Biochemist: The target is a bacterial MEKHLA domain-containing protein, possibly just one domain of it: MPPSAPQTTLLARIDDCYRALSGHDLYCPDAIADRYHWLHAQAPYAILAHDASADPVFFYANRCALRCFKYSEDEMLALPSRLSAAPANRAERQRLLDAVAQRGIADGYSGQRVDKQGNRFVIHDGEVWQLGFGSSAGWGQAALFWPSPRHTVVLA

The starting nanobody, numbered sequentially along its chain, is: QVQLQESGGGLVQAGGSLRLSCAAAGRISSRYVMGWFRQAPGKEREFVGTMRWGGDSTYYADSVKGRFIISRDNAKNTVYLQMNSLKPEDTAVYYCAASQTDTAHAQIYLYWGQGTQVTVSS

Predicted starting complex, target first:
């Protein structure tokens, strides 16, 4: 499904934050003409974002994320982010929190998540970054993960 | 595509009341959230409050809670901001905005009105 104009705008803002923190854009093959359509509809990895509220709610999810979590778009965009998480290892959680606090971005995590039906699934090569890092107007947090290890995925 | 137009701004004495309207044109579904924001000269845009289009849920910034009331008229595709007990610090351009997410963060709102000026004199 091609993204609507609002989804493209949000994804571009998410990508801008990622580039500011990582020094490069979210992965998209150079041959792709419509970058944000590919990231939303075709990318073999999940992209998610939630706001900075006390009980954050997802405001963006690409097609890969919807398939992994087994929610429709409408369901996912009404979901508090805490409902998608499996219990995390305390040390791993602290490592990610420390990295995000210091640099606004962390990578190299894997773990389990819970889909709509309560089934667990493994995520690989996860990255998490702040939206608006270094600003008093921080507005959320985004993440990506691969449902299969990245080195095993055939890319264009 | 959603188009938004605010109206009802003006000059009012401190302690007075004013009602702003936000008329929406285009497709509005029950999943949309309508937000009010304001911006005083030289300041960043500030969250005022939200109302879900498909329900009665509202949420207000602390600075306006108990004084401002958001309501809607679905037949007219219009959201209102009733502002009571107005103070000089409420002086700002008021904007309505729409999102698919109930949030105080302006960066997540995708459709914006042009704004309407509210001036509260001492």
């Amino acid at each position: 499904m091609p993204p609507s104009a609002p989804q493209t705008t949000l994804l571009a803002r998410i990508d801008d934050c990622y580039r500011a923190l990582s020094g490069h854009d979210l992965y998209c093959p150079d041959a792709i003409a419509d970058r944000y359509h590919w990231l939303h509809a075709q990318a073999p990895y999940a992209i998610l974002a939630h706001d900075a509220s006390a009980d954050p709610v997802f405001f963006y999810a690409n097609r890969c994320a919807l398939r992994c979590f087994k929610y429709s778009e409408d369901e996912m965009l009404a979901l508090p982010s805490r409902l998608s998480a499996a219990p995390a290892n305390r040390a791993e959680r602290q490592r990610l929190l420390d990295a995000v606090a210091q640099r606004g971005i962390a990578d190299g995590y894997s773990g389990q998540r819970v889909d709509k039906q309560g089934n667990r699934f493994v995520i690989h090569d996860g990255e998490v970054w702040q939206l608006g890092f270094g600003s008093s107007a921080g507005w959320g947090q985004a993440a990506l993960f691969w449902p299969s290890p990245r080195h095993t995925v055939v890319l264009a | 595509q959603v188009q938004l137009q605010e109206s009802g701004g003006g000059l009012v004495q401190a302690g007075g009341s004013l009602r702003l309207s936000c008329a929406a044109a285009g497709r509005i579904s029950s999943r949309y959230v309508m937000g009010w924001f304001r911006q005083a000269p030289g300041k960043e845009r500030e969250f005022v409050g939200t109302m879900r289009w498909g329900g009665d849920s509202t949420y207000y910034a602390d600075s306006v809670k108990g004084r401002f009331i958001i309501s809607r008229d679905n037949a007219k595709n219009t959201v209102y901001l009733q502002m009571n007990s107005l103070k000089p610090e409420d002086t700002a351009v008021y904007y309505c905005a729409a999102s698919q997410t109930d949030t105080a963060h302006a960066q997540i709102y995708l459709y914006w009105g042009q704004g309407t000026q509210v001036t509260v004199s001492s």

Structural biologist: Every structure and binding outcome here is computed, not measured.

Biochemist: Would changing the binder's His105 to Leu and Gln107 to Val strengthen its grip?

Structural biologist: No, the predicted grip is far weaker. In the starting design, our reference, these CDR3 residues both lie against the target's Trp139. His105 also meets its Ala52, and Gln107 makes a backbone hydrogen bond to its Arg13. The mutant cannot be placed reliably, and either edit could be responsible.

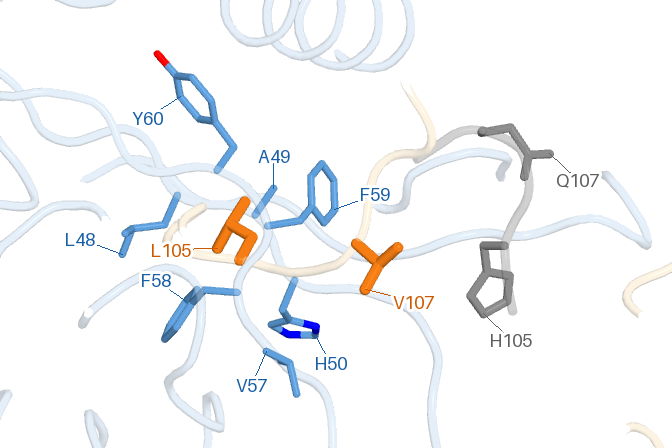
His105 to Leu and Gln107 to Val, overlaid on the reference pose near target Phe58 and Phe59, with old side chains gray, new ones orange and target residues blue. Only one of the repeated predictions is pictured each time, with dashes for its possible hydrogen bonds; a bond that most other predictions lack is treated as absent in the text.

Biochemist: Would Arg31 to Lys, in CDR1, bind more weakly than the reference, or more strongly?

Structural biologist: Probably neither; the predictions are roughly equal. Lysine loses arginine's packing against the target's Asp74 but keeps the salt bridge, suggesting that the positive charge is what counts. We keep arginine.

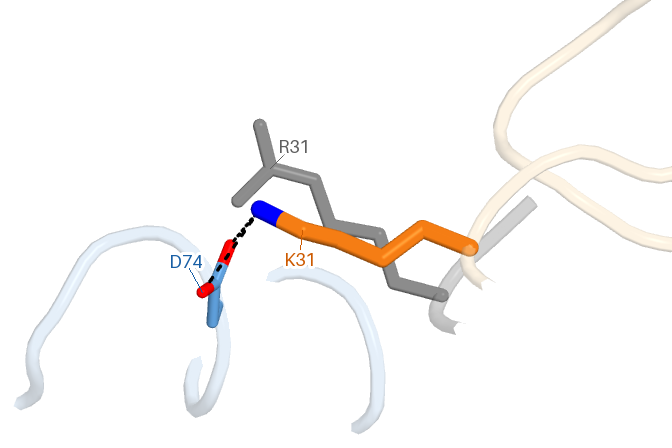
Arg31 to Lys beside target Asp74.

Biochemist: Does Ile108 to Tyr, in CDR3, leave affinity intact?

Structural biologist: No, predicted affinity drops sharply. Isoleucine nestles among the target's Asp51, Phe59 and Trp139, whereas the mutant finds no convincing binding position. A rigid aromatic ring may be too large for that space.

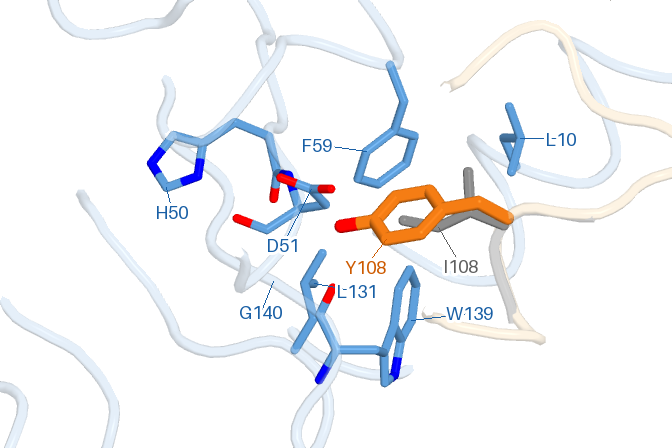
Ile108 to Tyr, overlaid on the reference pose near target Asp51, Phe59 and Trp139.

Biochemist: Would you anticipate poorer binding from His105 to Ile alone?

Structural biologist: Yes, much weaker binding is predicted. Histidine rests against the target's Ala52 and Trp139, and with isoleucine the placement becomes uncertain. A flat, polar ring plausibly suits this spot better than a branched hydrocarbon.

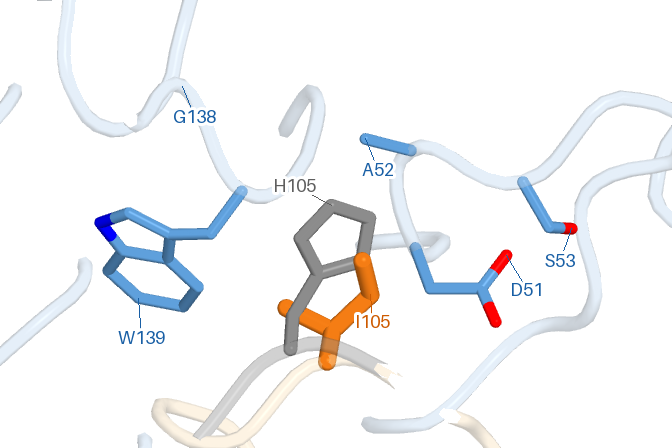
His105 to Ile near target Ala52 and Trp139.

Biochemist: Would Leu110 to Val, in CDR3, tighten the grip?

Structural biologist: Yes, it is predicted to strengthen binding, and this mutant becomes the reference. Both side chains touch Pro6, Thr9 and Leu10 on a helix of the target. With the partners unchanged, I can only infer that the shorter valine fits more comfortably while still covering them.

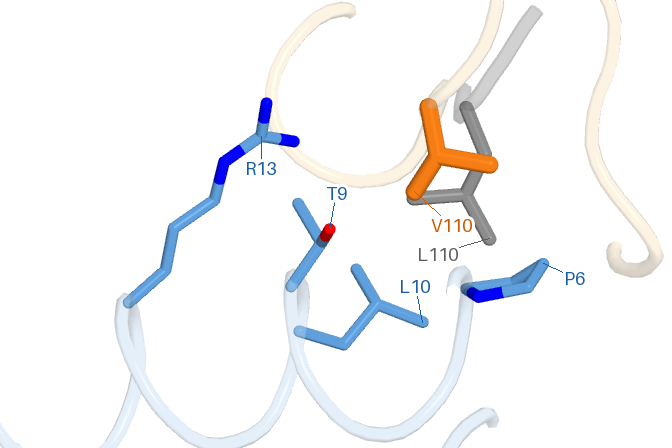
Leu110 to Val against target Pro6, Thr9 and Leu10.

Biochemist: With Val110 in place, is Tyr32 to Ser weaker or stronger?

Structural biologist: Much weaker, the prediction says. This CDR1 tyrosine only grazes the target's Pro6, yet the serine mutant has no dependable binding mode. So slight a contact doesn't explain the loss; perhaps the ring supports the binder's own loops.

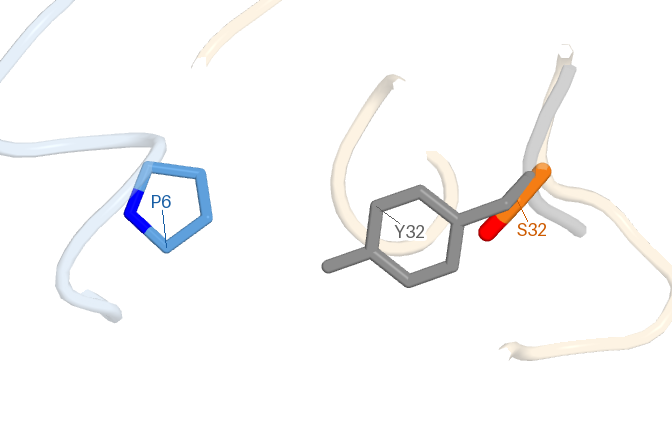
Tyr32 to Ser, overlaid on the reference pose near target Pro6.

Biochemist: Does affinity survive Gln107 to Asp?

Structural biologist: No, computed affinity falls steeply. Aspartate retains both the backbone hydrogen bond to the target's Arg13 and the contact with its Trp139, so the contacts don't account for this. Possibly a short, charged side chain is costly to shield from water beside tryptophan.

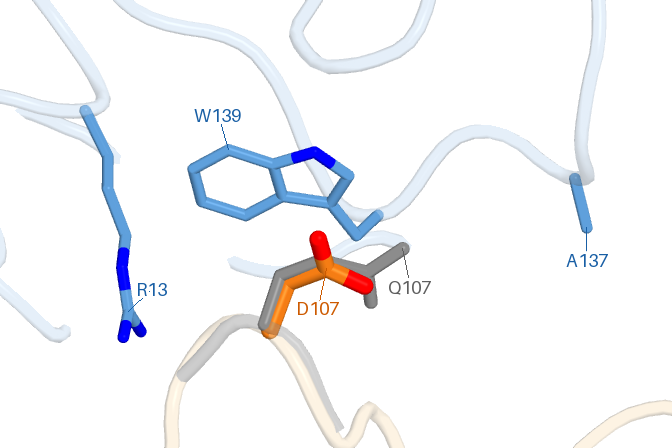
Gln107 to Asp near target Arg13, Ala137 and Trp139.

Biochemist: Would you expect His105 to Ile to bind less well on this Val110 background?

Structural biologist: Yes, the prediction is for weaker binding. This time the complex can be modelled: isoleucine still touches the target's Trp139 but gives up Ala52, and the binder's Thr103 stops packing against the target's Asp51. Histidine seems to help seat the neighboring stretch of CDR3.

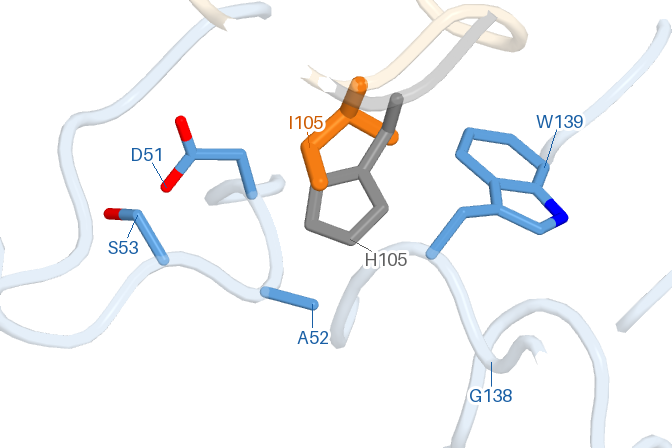
His105 to Ile near target Asp51, Ala52 and Trp139.

Biochemist: Would Ile108 to Trp give a firmer hold?

Structural biologist: No, the modelled hold is far weaker. Isoleucine's fit against the target's Asp51, Phe59 and Trp139 gives way to an unsettled complex. As with tyrosine, crowding is the likely cause, even with aromatic neighbors on offer.

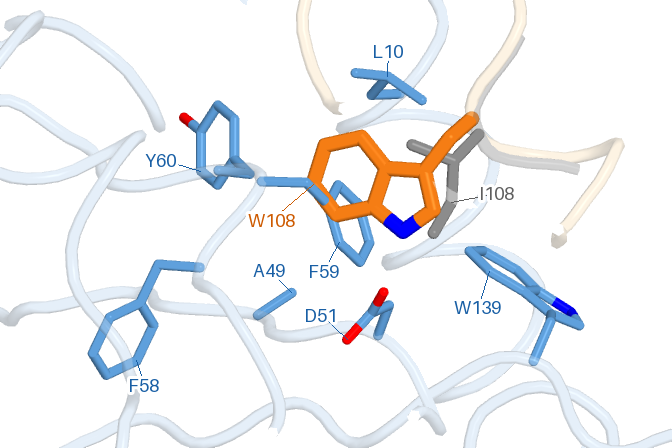
Ile108 to Trp, overlaid on the reference pose near target Asp51, Phe59 and Trp139.

Biochemist: Which way does binding go with Arg31 to Tyr plus Thr103 to Leu?

Structural biologist: It is predicted to be far weaker, with no trustworthy arrangement of the two proteins. Tyrosine cannot replace arginine's salt bridge to the target's Asp74, and leucine lacks the hydroxyl that lets threonine hydrogen-bond to its Asp51. Each edit removes a partner for an acidic group, but their effects can't be separated.

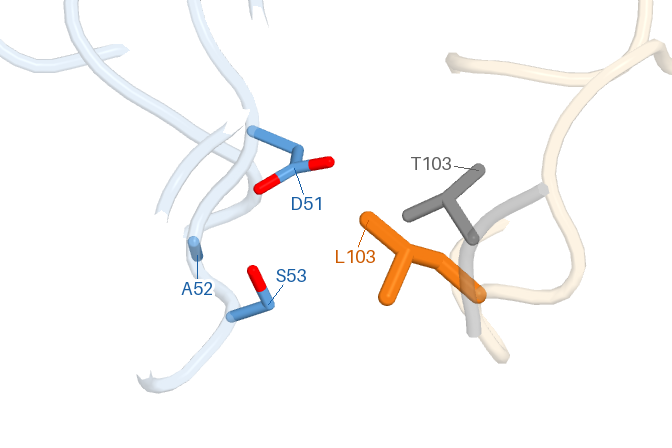
Thr103 to Leu near target Asp51, Ala52 and Ser53.

Biochemist: Does Ile108 to Val preserve affinity?

Structural biologist: No, predicted affinity drops. Valine keeps the target's Phe59 and Trp139 but no longer reaches its Asp51. Being one carbon shorter, it probably leaves the space underfilled.

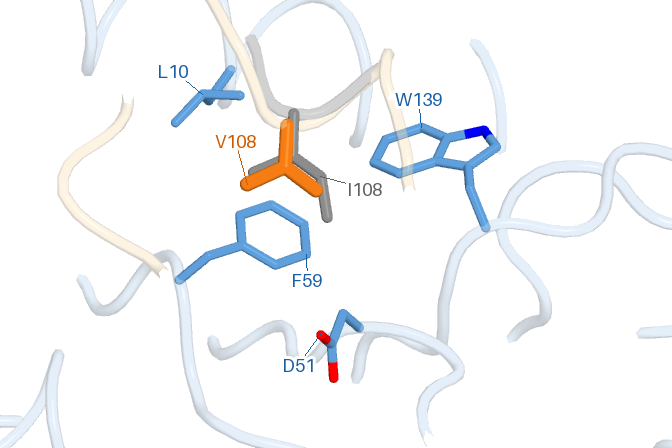
Ile108 to Val among target Asp51, Phe59 and Trp139.

Biochemist: Should we anticipate worse binding from Ile108 to Leu?

Structural biologist: Yes, weaker binding is predicted. Leucine also keeps the target's Phe59 and Trp139 and loses Asp51. The binder's His105 picks up the target's Ala137, but Thr101 leaves the target's Phe59, and Thr103 loses its hydrogen bond and packing with Asp51. Leucine matches isoleucine in size, so the different branching presumably shifts the loop.

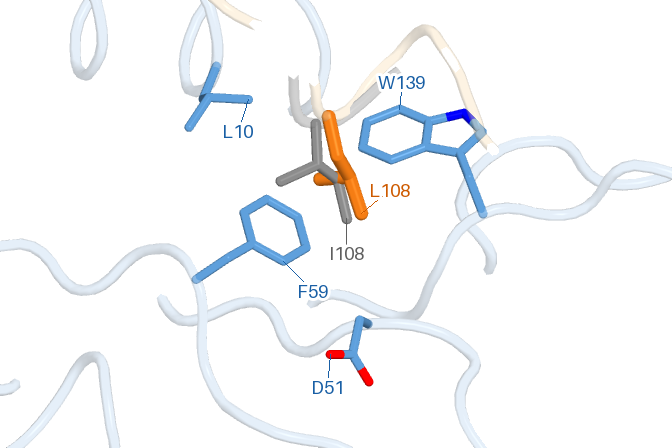
Ile108 to Leu among target Leu10, Asp51, Phe59 and Trp139.

Biochemist: Would Val110 to Ala strengthen binding?

Structural biologist: No, it greatly weakens the predicted grip. Alanine touches the target's Pro6 and Thr9 but misses Leu10, and the binder's Thr103 again lets go of the target's Asp51. Valine appears to be the happy medium: more compact than leucine, yet long enough to reach Leu10.

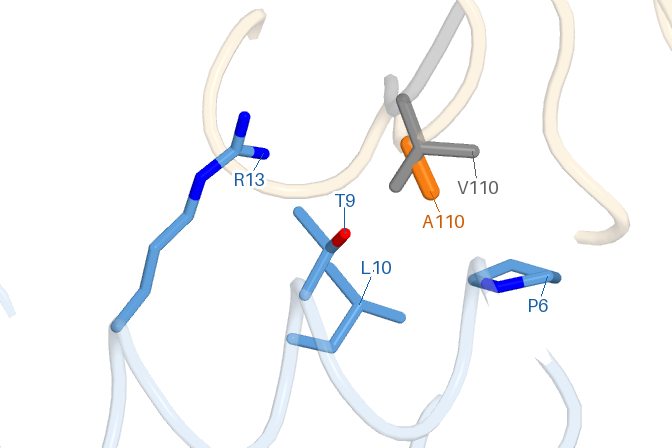
Val110 to Ala beside target Pro6, Thr9 and Leu10.

Biochemist: Is Ser99 to Thr, near the start of CDR3, weaker than the reference or stronger?

Structural biologist: Stronger, by the prediction, so Thr99 joins Val110 in the reference. Neither serine nor threonine makes a lasting contact with the target, so the interface offers no explanation. The added methyl might steady the base of the loop.

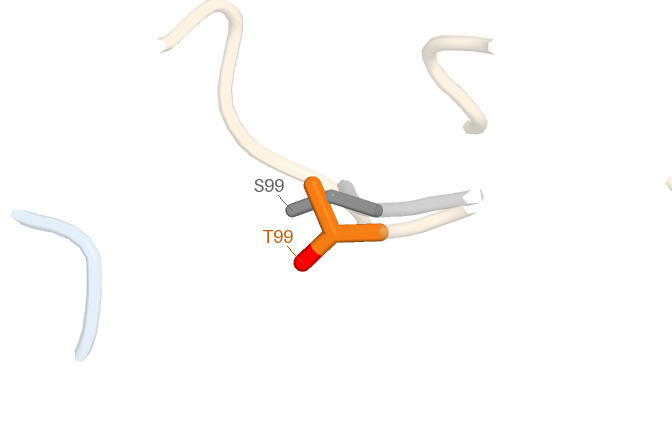
Ser99 to Thr, with no target residue close enough to draw.

Biochemist: Do Arg31 to Glu and Tyr32 to Phe together leave affinity intact?

Structural biologist: No, predicted affinity collapses, and the binder's position is uncertain. In the current reference, Arg31 forms salt bridges with the target's Glu73 and Asp74, which would tend to repel glutamate. That is my main suspect, but the tyrosine skimming the target's Pro6 also loses its hydroxyl, and neither edit is tested alone.

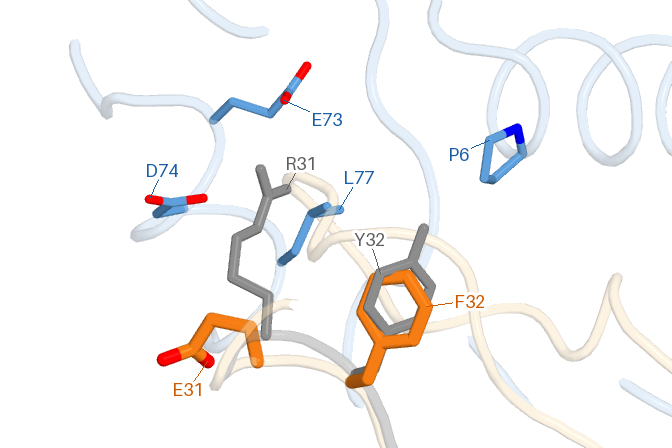
Arg31 to Glu and Tyr32 to Phe, overlaid on the reference pose near target Pro6, Glu73 and Asp74.

Biochemist: With Thr99 present, would you anticipate Ile108 to Leu binding less well?

Structural biologist: Yes, far weaker binding is predicted. Leucine again holds the target's Phe59 and Trp139 without Asp51. Farther away, the binder's Arg31 loses its salt bridge to the target's Glu73 and its packing with Asp74, and the binder's Glu44 loses a hydrogen bond to the target's Ser136. A misfit here may tilt the whole nanobody.

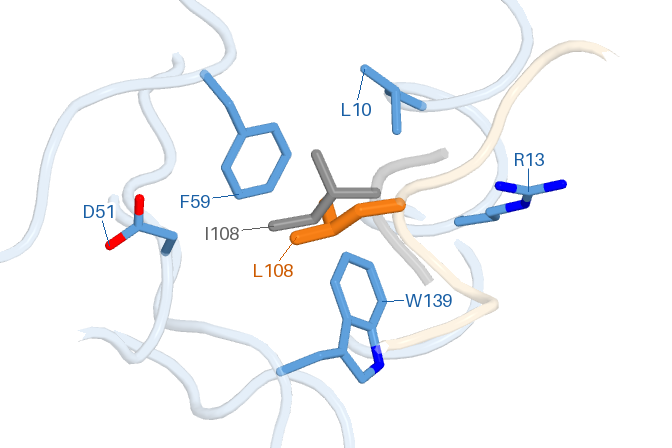
Ile108 to Leu near target Arg13, Asp51, Phe59 and Trp139.

Biochemist: Would Gln100 to Val with Asp102 to Pro, both in CDR3, improve the grip?

Structural biologist: Yes, predicted binding strengthens, and both edits enter the reference. Valine sits firmly against the target's Pro6, which glutamine only brushed. Proline, like aspartate, just skims the target's Asp51. The binder's Tyr32 now settles onto Pro6 too, and its Thr101 hydrogen-bonds to the backbone of the target's Phe58, although the bond from binder Glu44 to target Ser136 goes. Better nonpolar packing, a stiffer loop or less repulsion near Asp51 could each help; neither edit can claim the credit alone.

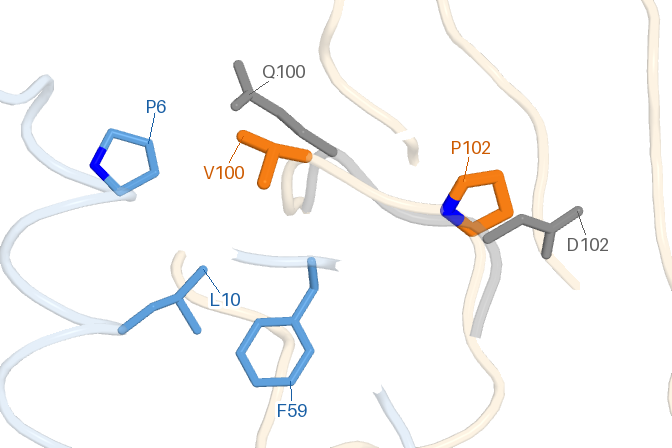
Gln100 to Val and Asp102 to Pro near target Pro6, Leu10 and Phe59.

Biochemist: Would Tyr32 to Trp with Tyr109 to Lys come out weaker or stronger?

Structural biologist: Far weaker, according to the prediction, which yields no credible complex. In the reference, Tyr32 lies against the target's Pro6, and Tyr109 in CDR3 makes a backbone hydrogen bond to its Arg13. Tryptophan might crowd the proline, or lysine might bring positive charge too near the arginine; we can't tell which matters.

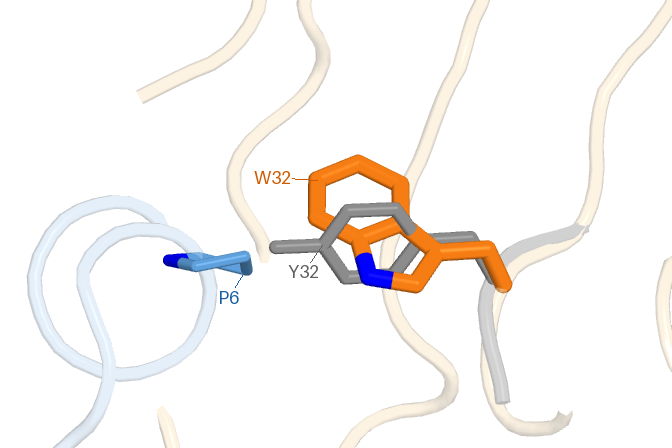
Tyr32 to Trp, overlaid on the reference pose near target Pro6.

Biochemist: Which design is best overall?

Structural biologist: The one carrying Ser99 to Thr, Gln100 to Val, Asp102 to Pro and Leu110 to Val. It is predicted to bind far better than the start, with a confidently modelled interface. Its sequence is: QVQLQESGGGLVQAGGSLRLSCAAAGRISSRYVMGWFRQAPGKEREFVGTMRWGGDSTYYADSVKGRFIISRDNAKNTVYLQMNSLKPEDTAVYYCAATVTPTAHAQIYVYWGQGTQVTVSS

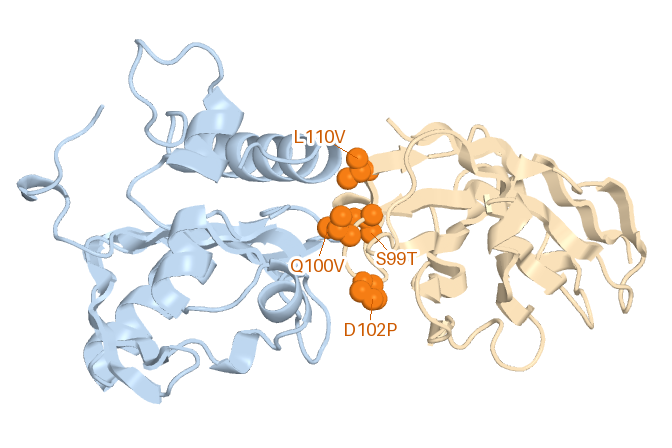
The whole final complex, with the target pale blue, the binder pale orange and side chains that differ from the start as orange spheres.

Biochemist: What does this target want from a binder?

Structural biologist: The predictions favor a closely fitted CDR3. At its center, Ile108 meets the target's Asp51, Phe59 and Trp139; larger, smaller and differently branched replacements all fare worse. His105 and Gln107 also lie against Trp139 and, in the final design, hydrogen-bond to the backbones of the target's Ala52 and Ala137, respectively. The binder's Thr101 and Thr103 supply hydrogen bonds to the target's Phe58 backbone and Asp51, while the backbones of binder residues 107 and 109 engage the target's Arg13.

Around the target's Pro6, the predictions favor compact Val110, with Tyr32 and Tyr111 retained. They also favor Val100 and Pro102 as a pair, Thr99 away from the interface, and a positive side chain at binder position 31 facing the target's acidic Glu73 and Asp74. They argue against aromatic bulk at 108, isoleucine at 105, aspartate at 107, and shrinking 110 to alanine or 32 to serine.